The target is a DUF924-domain-containing protein from Eurotiales.

Target sequence: MTTKTYENVLSFWFGSKSSRDYLKQKSFWYGSPADDAYVRKNLGTSYEAARSGELDSWTRAGEGEGALALILLLDQVPRNIFRGKPQAYATDSKAVSVARVAVGEGWDKNMPSIQRRYIYSPFNHSEILEDQELSVKLFTELGDPYHLQFATDFYEQIKRDGRFKHRDQILGR

Starting minibinder: MSEELRKLLEKYYEVLKKYKKAGDAEGFHEWLEENVSDEELQFAFLQMLKNEQDDKEYFMNLMERFFKKMLKK

Co-folded model of the target and the binder:
Amino acid sequence: MTTKTYENVLSFWFGSKSSRDYLKQKSFWYGSPADDAYVRKNLGTSYEAARSGELDSWTRAGEGEGALALILLLDQVPRNIFRGKPQAYATDSKAVSVARVAVGEGWDKNMPSIQRRYIYSPFNHSEILEDQELSVKLFTELGDPYHLQFATDFYEQIKRDGRFKHRDQILGR
Amino acid sequence: MSEELRKLLEKYYEVLKKYKKAGDAEGFHEWLEENVSDEELQFAFLQMLKNEQDDKEYFMNLMERFFKKMLKK
Repeated sequence: MTTKTYENVLSFWFGSKSSRDYLKQKSFWYGSPADDAYVRKNLGTSYEAARSGELDSWTRAGEGEGALALILLLDQVPRNIFRGKPQAYATDSKAVSVARVAVGEGWDKNMPSIQRRYIYSPFNHSEILEDQELSVKLFTELGDPYHLQFATDFYEQIKRDGRFKHRDQILGR
Repeated sequence: MSEELRKLLEKYYEVLKKYKKAGDAEGFHEWLEENVSDEELQFAFLQMLKNEQDDKEYFMNLMERFFKKMLKK
């Protein structure tokens, strides 16, 4: 059994606050097979705890840090460890719920931009148009024109098609 | 899209494919630092490594929009 705190999840993903690579890009964010195995080894047990509801109290822990860690576990980690499989998307709606709490409380506003992008990612991954509308609003407010372009593209797909069509084969739909 | 931009983006797509096949995101980031001066555009290319849609036509269309946005700065 592995017990992880939300601080440990954040240190894994963003680096330690005392390290020179804190908040710098990490290669494992972008997903090679070796990187995905690395993420599975370190966060796979935490993902299962998040999925089962064991870590739900993290939603309101800290001033947004618990929510951010939980969002990483529910939104990003499954995309690494279940790449190309339906399970990659299984906890997306739960990640959206946590993100809505964080945004509603305003905790995102006090975070570095790179962490705010992860808070907002569940919205641009959602196949619900209302979530996509919120995504575009939040990425507009963030002031990152390149990530806003991705968010706009995802919004247009959902508005046009009602779903991300490229997922059809993975999801058997 | 201009012919010059199309050729540039095709080159970048081949580089992306090479590094994605190799599983080498750090190498791609280093290549971007040497070949793309705009740091935000570098991050856009890095996001393509993890984008669920990665076919050439999708890449070319999306990156054209990024380059047009950059030229308007």

All structures and binding effects here are model predictions, not experimental findings.

## Mutant 1

On this prediction, p.Gln47Met would leave binding about the same. In binder helix 3, Gln47 rests on target Phe150, and the flexible, nonpolar methionine also reaches target His147. That gain may be offset elsewhere, since binder Leu41, Phe43 and Leu46 lose packing. The starting design remains the current lead.

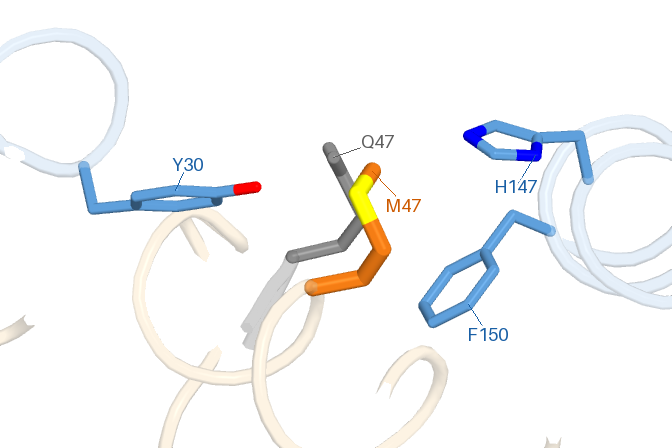
p.Gln47Met near target Tyr30, His147 and Phe150, with the old side chain gray, the new one orange and target residues blue. Throughout, dashed lines are the polar contacts of just the one model drawn; the discussion ignores those that don't recur across predictions.

## Mutant 2

With p.Glu26Asp and p.Glu52Lys, predicted affinity falls sharply. No reliable pose emerges. Binder Glu26 has no steady target contact, but Glu52 forms salt bridges with target Arg79 and Arg167. Putting a positive charge beside those arginines is the likelier problem, though it is not tested alone.

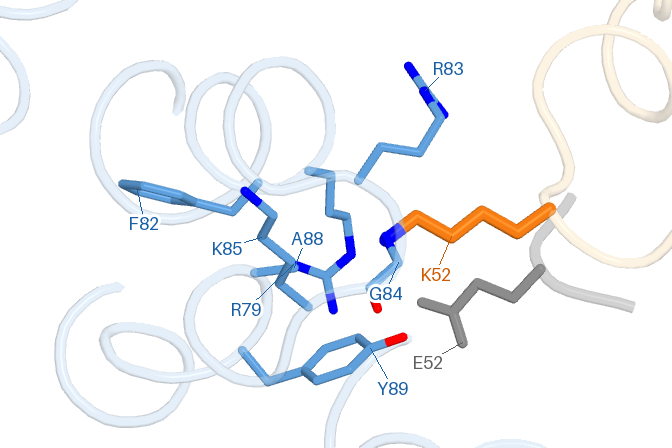
p.Glu52Lys laid onto the earlier pose, near target Arg79, Phe82, Arg83 and Tyr89.

## Mutant 3

The computed effect of p.Leu46Asn with p.Lys73Arg is strongly unfavorable. The model cannot place this binder confidently. Binder Leu46 lies against target Tyr30, while terminal Lys73 only grazes target Tyr146. I suspect the small, polar asparagine is a poor partner for the tyrosine ring.

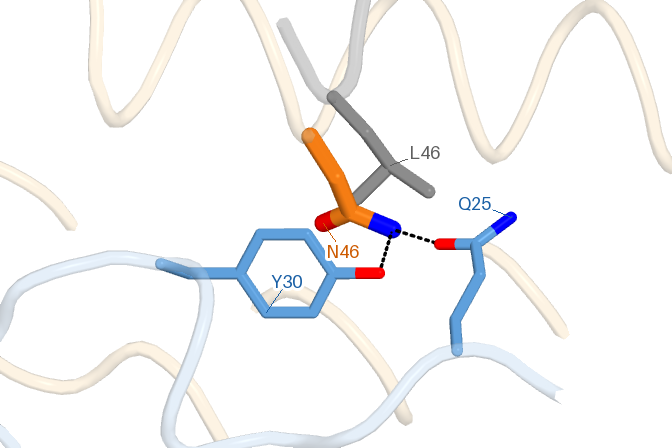
p.Leu46Asn with target Gln25 and Tyr30.

## Mutant 4

For p.Leu16Phe with p.Gln47Met, the predicted call is strongly favorable. Binder Met47 again touches target His147 and Phe150, and new hydrogen bonds link binder Asp38 to target Tyr146 and binder Lys50 to target Gln76.

Since p.Gln47Met alone is neutral, Phe16 seems to make the difference, by itself or together with Met47. Neither leucine nor phenylalanine at this helix 1 position holds a steady target contact, so it may act through the binder's own packing. This mutant becomes the current lead.

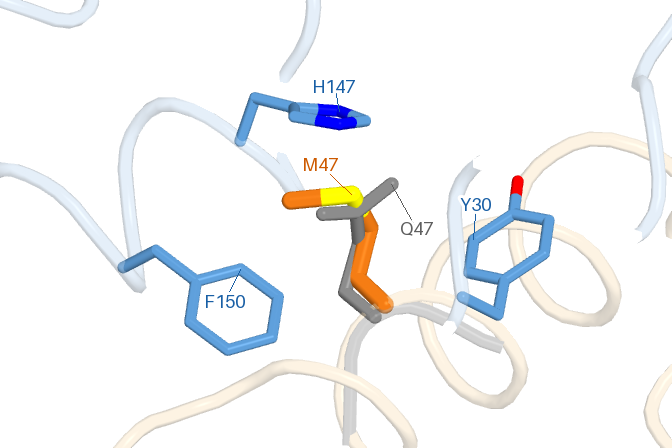
p.Gln47Met with target Tyr30, His147 and Phe150.

## Mutant 5

In the modelled complex, the p.Ala25Met and p.Phe43His mutant binds less favorably than the current lead. In binder helix 2, Ala25 fits against target Ser27 and Tyr30, whereas methionine keeps only Tyr30. Binder Phe43 packs against target Gln25, but the more polar histidine merely brushes target His147. Either loss could contribute.

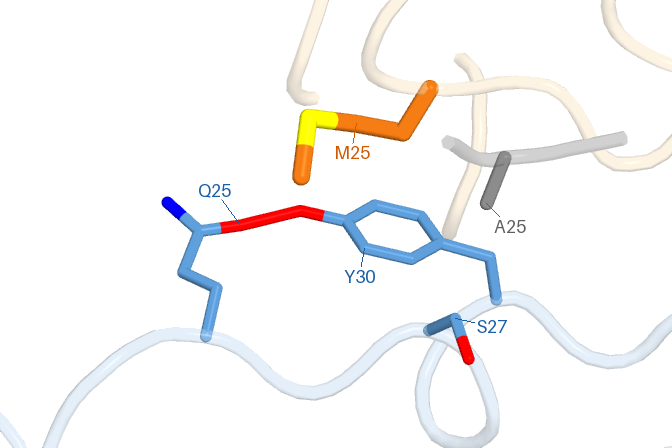
p.Ala25Met with target Gln25, Ser27 and Tyr30.

## Mutant 6

Next come p.Asn51Phe and p.Gln53Leu, with predicted binding far weaker than the current lead's. Binder Phe51 packs against target Phe150 and Phe154, which asparagine hardly reaches. In the following loop, Leu53 turns to Phe150 and abandons the glutamine's contact with target His166. Binder Ala25, Asp38 and Leu49 also lose contacts, so the extra hydrophobic packing may come at the expense of the overall fit.

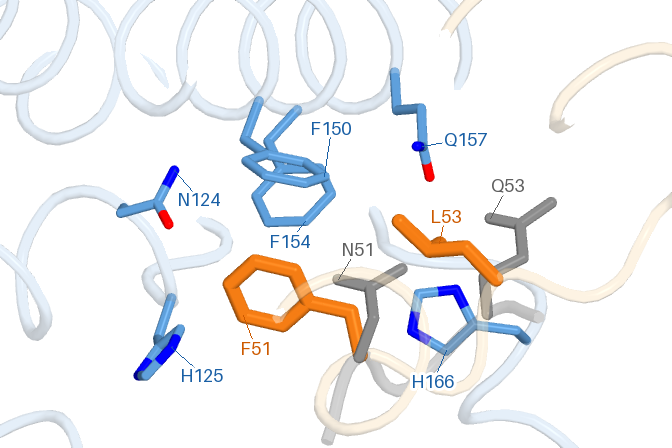
p.Asn51Phe and p.Gln53Leu with target His125, Phe150, Phe154 and His166.

## Mutant 7

Together, p.Glu26Asp and p.Arg65Lys would make binding stronger, on this prediction. Both preserve charge. Binder residue 26 still skims target Ser27, and residue 65, in helix 4, still leans on target Gln149, so the contacts don't explain the gain. Both edits enter the current lead. Asp26 being acceptable here also points to Lys52 as the trouble in mutant 2.

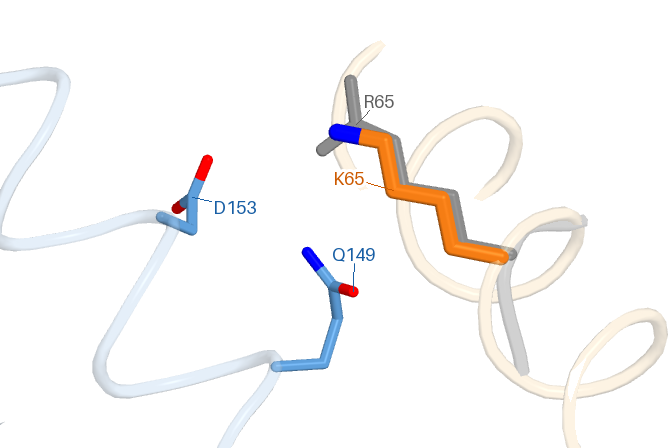
p.Arg65Lys with target Gln149 and Asp153.

## Mutant 8

For the p.Gln53Asn and p.Lys69Phe mutant, modelled affinity declines steeply. Binder Gln53 hydrogen-bonds to target Gln157 and His166, while the shorter asparagine only rests against His166. Binder Phe69 keeps target Pro145 and adds Tyr146, but gives up the lysine's hydrogen bond to Gln149. Losing polar bonds at both sites plausibly outweighs the new ring contact.

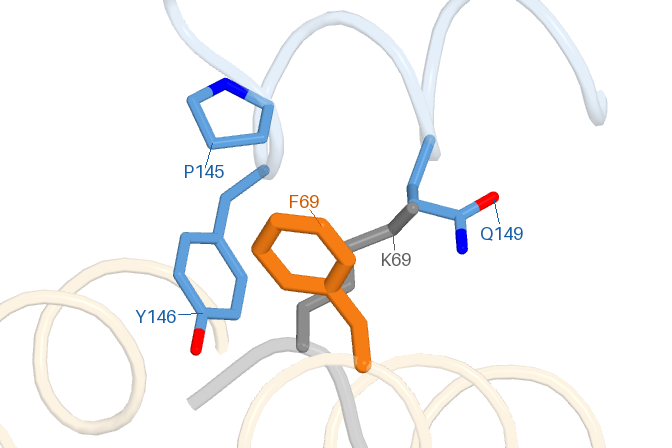
p.Lys69Phe with target Pro145, Tyr146 and Gln149.

## Mutant 9

Combining p.Leu41Asn and p.Phe66Tyr has a strongly unfavorable predicted effect. Binder residue 41 still meets target Tyr146, and residue 66 still meets Tyr146, Gln149 and Phe150. However, the pose shifts, and binder Ala25 and Leu49 leave target Tyr30. Both edits add polar groups against a largely aromatic surface, which may be costly without new hydrogen bonds.

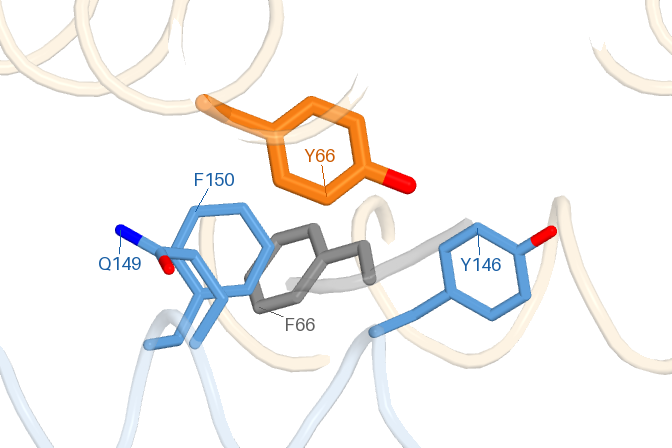
p.Phe66Tyr with target Tyr146, Gln149 and Phe150, the old binder laid onto the new pose.

## Mutant 10

The model's call on p.Lys65Pro is unfavorable. Binder Lys65 packs against target Gln149, which proline scarcely reaches, and nearby binder Lys69 loses target Pro145. Proline also lacks the backbone NH that a helix normally needs, so it may distort helix 4.

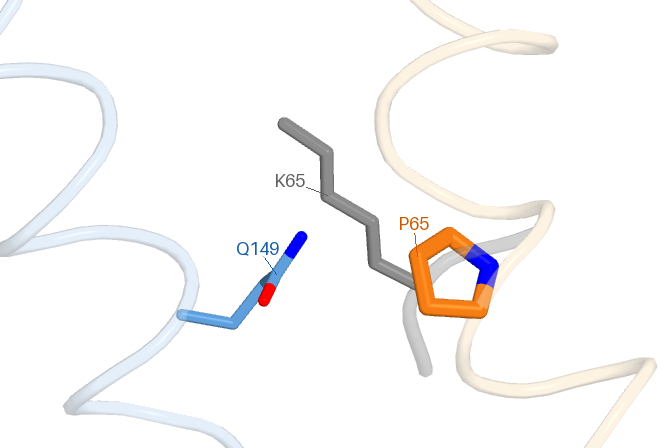
p.Lys65Pro with target Gln149.

## Mutant 11

With p.Asp38Leu and p.Lys50Phe, the complex is computed to be much less favorable than the current lead's. No dependable pose is found. Leucine cannot make the hydrogen bond from binder loop residue Asp38 to target Tyr146. A rigid phenylalanine may also fit poorly where flexible binder Lys50 lies along target Tyr30.

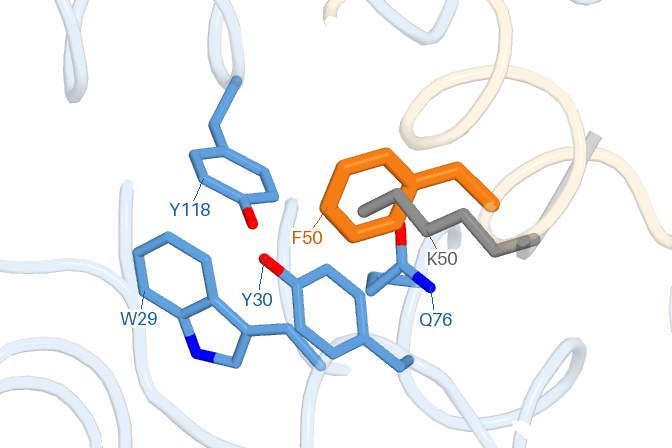
p.Lys50Phe with target Trp29, Tyr30, Gln76 and Tyr118.

## Mutant 12

Here the edit is p.Glu40Phe, and predicted binding is weaker than the current lead's. Both side chains pack against target Tyr146. Binder Phe43 gains target Arg117 and His147, but binder Leu41 loses Tyr146, so the new ring may be displacing a useful neighbor.

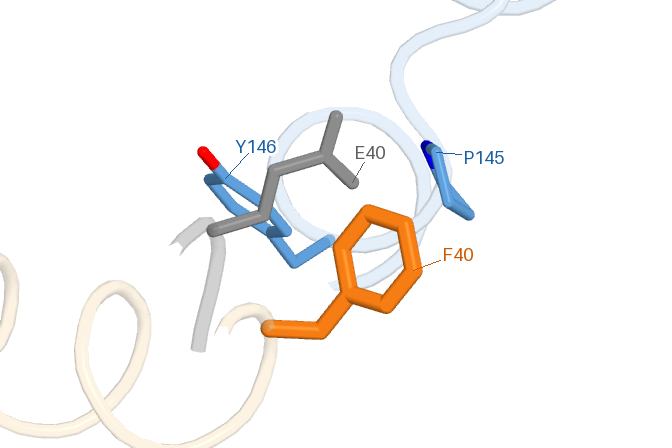
p.Glu40Phe with target Pro145 and Tyr146.

## Mutant 13

On this prediction, p.Met48Pro would strengthen binding. Binder Met48 packs against target Phe150, while proline makes no steady target contact. The pose shifts: binder Glu40 gains a salt bridge to target Arg117, binder Gln42 a hydrogen bond to target Gln25, and binder Leu5 a contact with target Tyr146. Some packing by binder Ala25, Phe43 and Met47 is lost.

Proline is usually risky within a helix, but here it may let helix 3 settle differently against the target. This mutant becomes the current lead.

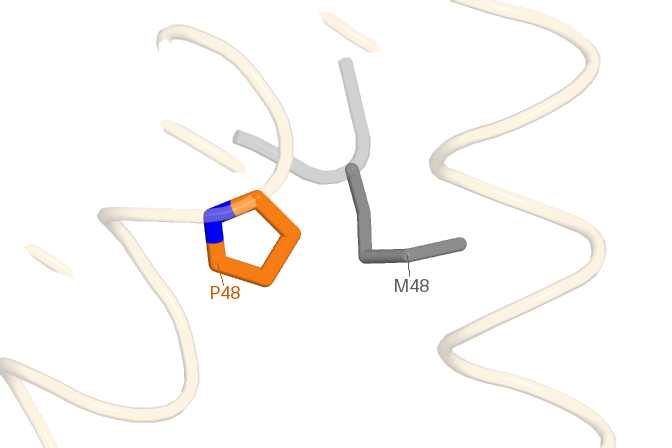
p.Met48Pro, with the old binder laid onto the new pose and no target residue close enough to draw.

## Mutant 14

With p.Asn51Leu and p.Tyr58His, expected affinity drops heavily. In the shifted pose, binder Asn51 hydrogen-bonds to target Gln76 and His125 and has a backbone hydrogen bond with Arg79. Leucine packs in the same area but makes none of these bonds. Binder His58 bonds to target His166, losing the tyrosine's bond to Gln157. The disrupted polar network is the likely cost.

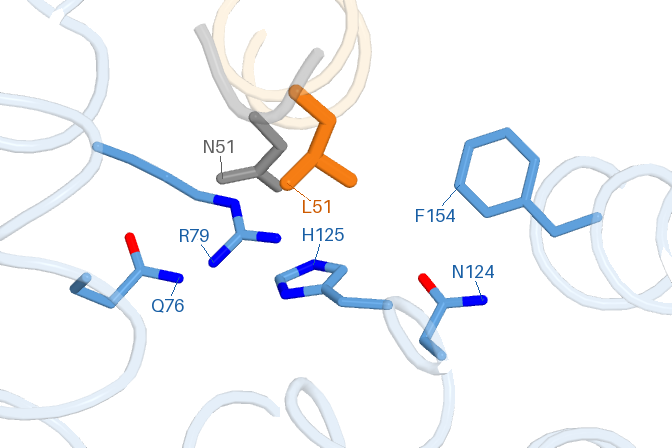
p.Asn51Leu with target Gln76, Arg79, His125 and Phe154.

## Mutant 15

The computed effect of p.Glu40Tyr with p.Lys69Tyr is very unfavorable for binding. Binder Tyr40 keeps target Tyr146 but forfeits the salt bridge to Arg117, and binder Tyr69 trades target Gln149 for Pro145. Escaping the like charge of target Asp144, close to binder Glu40, apparently doesn't compensate.

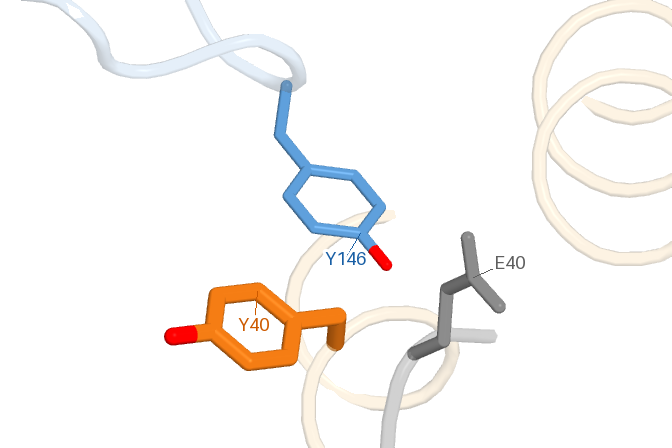
p.Glu40Tyr with target Tyr146, the old binder laid onto the new pose.

## Mutant 16

For p.Met47Asn with p.Glu52Met, the predicted verdict is strongly unfavorable. Binder Met47 now packs against target Trp29 and Tyr30, whereas asparagine makes only glancing contacts. Binder Met52 touches target Phe154 and His166 but lacks the glutamate's salt bridge to Arg167 and hydrogen bond to His166. Each edit seems mismatched, putting a polar group by aromatic rings or a nonpolar one by a charge.

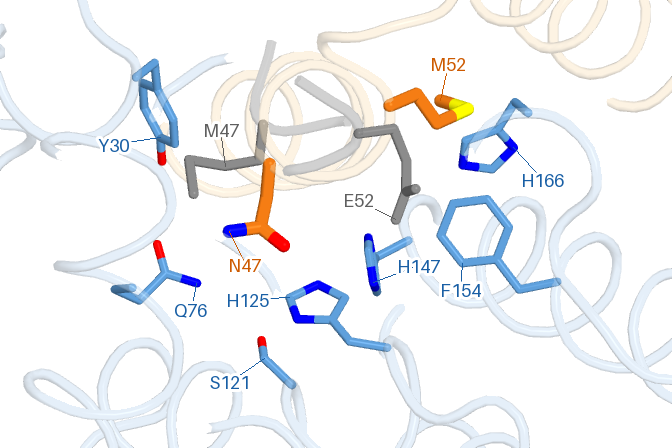
p.Met47Asn and p.Glu52Met with target Tyr30, Gln76, Phe154 and His166.

## Mutant 17

In the model, the p.Leu41Phe and p.Leu46Met mutant binds far less favorably than the current lead. Binder residues 41 and 46 keep their target partners, Tyr146 and Tyr30 respectively. Around them, binder Glu40 and Ala44 lose packing and Gln42 loses its hydrogen bond to target Gln25. Both replacements are hydrophobic, so shape probably matters here.

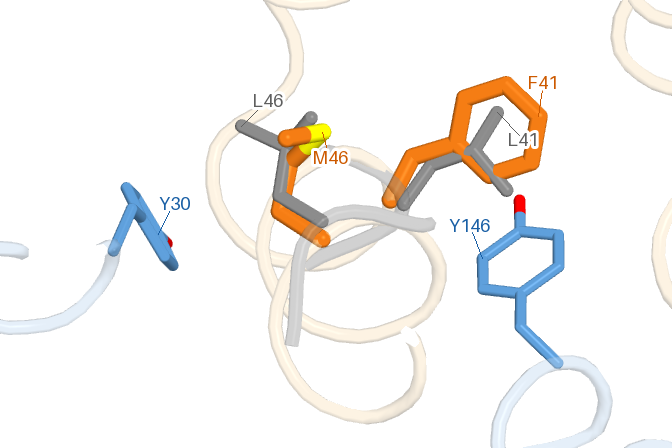
p.Leu46Met and p.Leu41Phe with target Tyr30 and Tyr146.

## Mutant 18

For p.Lys50Tyr, computed binding is much weaker than the current lead's. Binder Lys50 runs along target Trp29, Tyr30, Arg79 and Asn80, hydrogen-bonding to Gln76, Asn80 and the Trp29 backbone. Tyrosine keeps the Tyr30 contact and gains a backbone hydrogen bond with target Arg83, but loses the rest. This site appears to need a slender chain with a hydrogen-bond-donating tip.

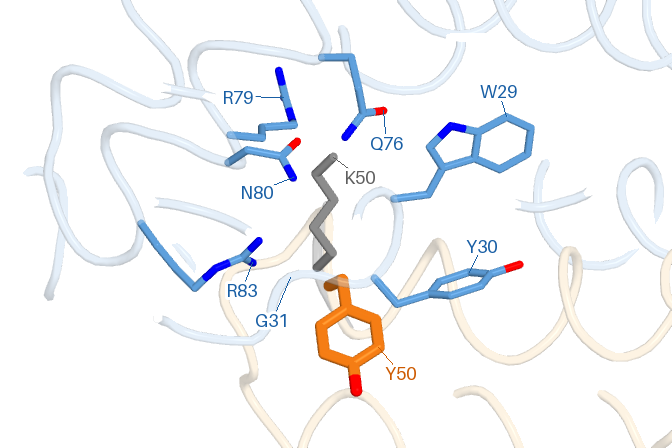
p.Lys50Tyr with target Trp29, Tyr30, Gln76, Arg79, Asn80 and Arg83.

## The resulting design

The best design overall is mutant 13, carrying p.Leu16Phe, p.Glu26Asp, p.Gln47Met, p.Met48Pro and p.Arg65Lys. It is predicted to bind far better than the starting design, with a confidently modelled interface.

Final sequence: MSEELRKLLEKYYEVFKKYKKAGDADGFHEWLEENVSDEELQFAFLMPLKNEQDDKEYFMNLMEKFFKKMLKK

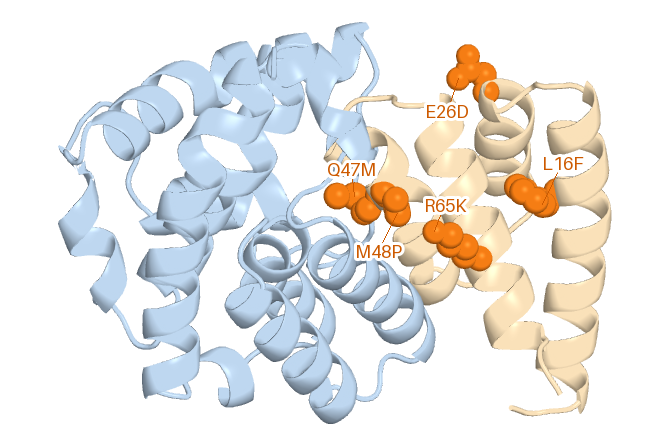
The whole final complex, with the target pale blue, the binder pale orange and the changed side chains as orange spheres.

## What this target wants

The predictions favor well-fitted nonpolar side chains on the target's aromatic surfaces. Binder Leu46 and Met47 cover target Tyr30, and binder Phe43 sits among Trp29, Tyr118 and His147. Binder Leu41, Ala44, Leu62 and Phe66 cover the Tyr146 and Phe150 patch.

They also favor polar residues at the end of helix 3 and just beyond. Binder Lys50 and Asn51 bond around target Gln76, Gln53 reaches the backbone of target Arg79 and Gly84, and Tyr58 bonds to target Gln157. Acids suit binder positions 40 and 52, facing target Arg117 and Arg167, while binder Lys65 pairs with target Asp153.

The models argue against aromatic replacements at binder positions 40 and 50. Reversing the charge at 52, making 51 or 53 hydrophobic, and making 41 or 46 polar also look risky, though that evidence comes from paired edits. Proline is favored at 48 but not at 65, and its benefit, like that of Phe16, appears to be indirect.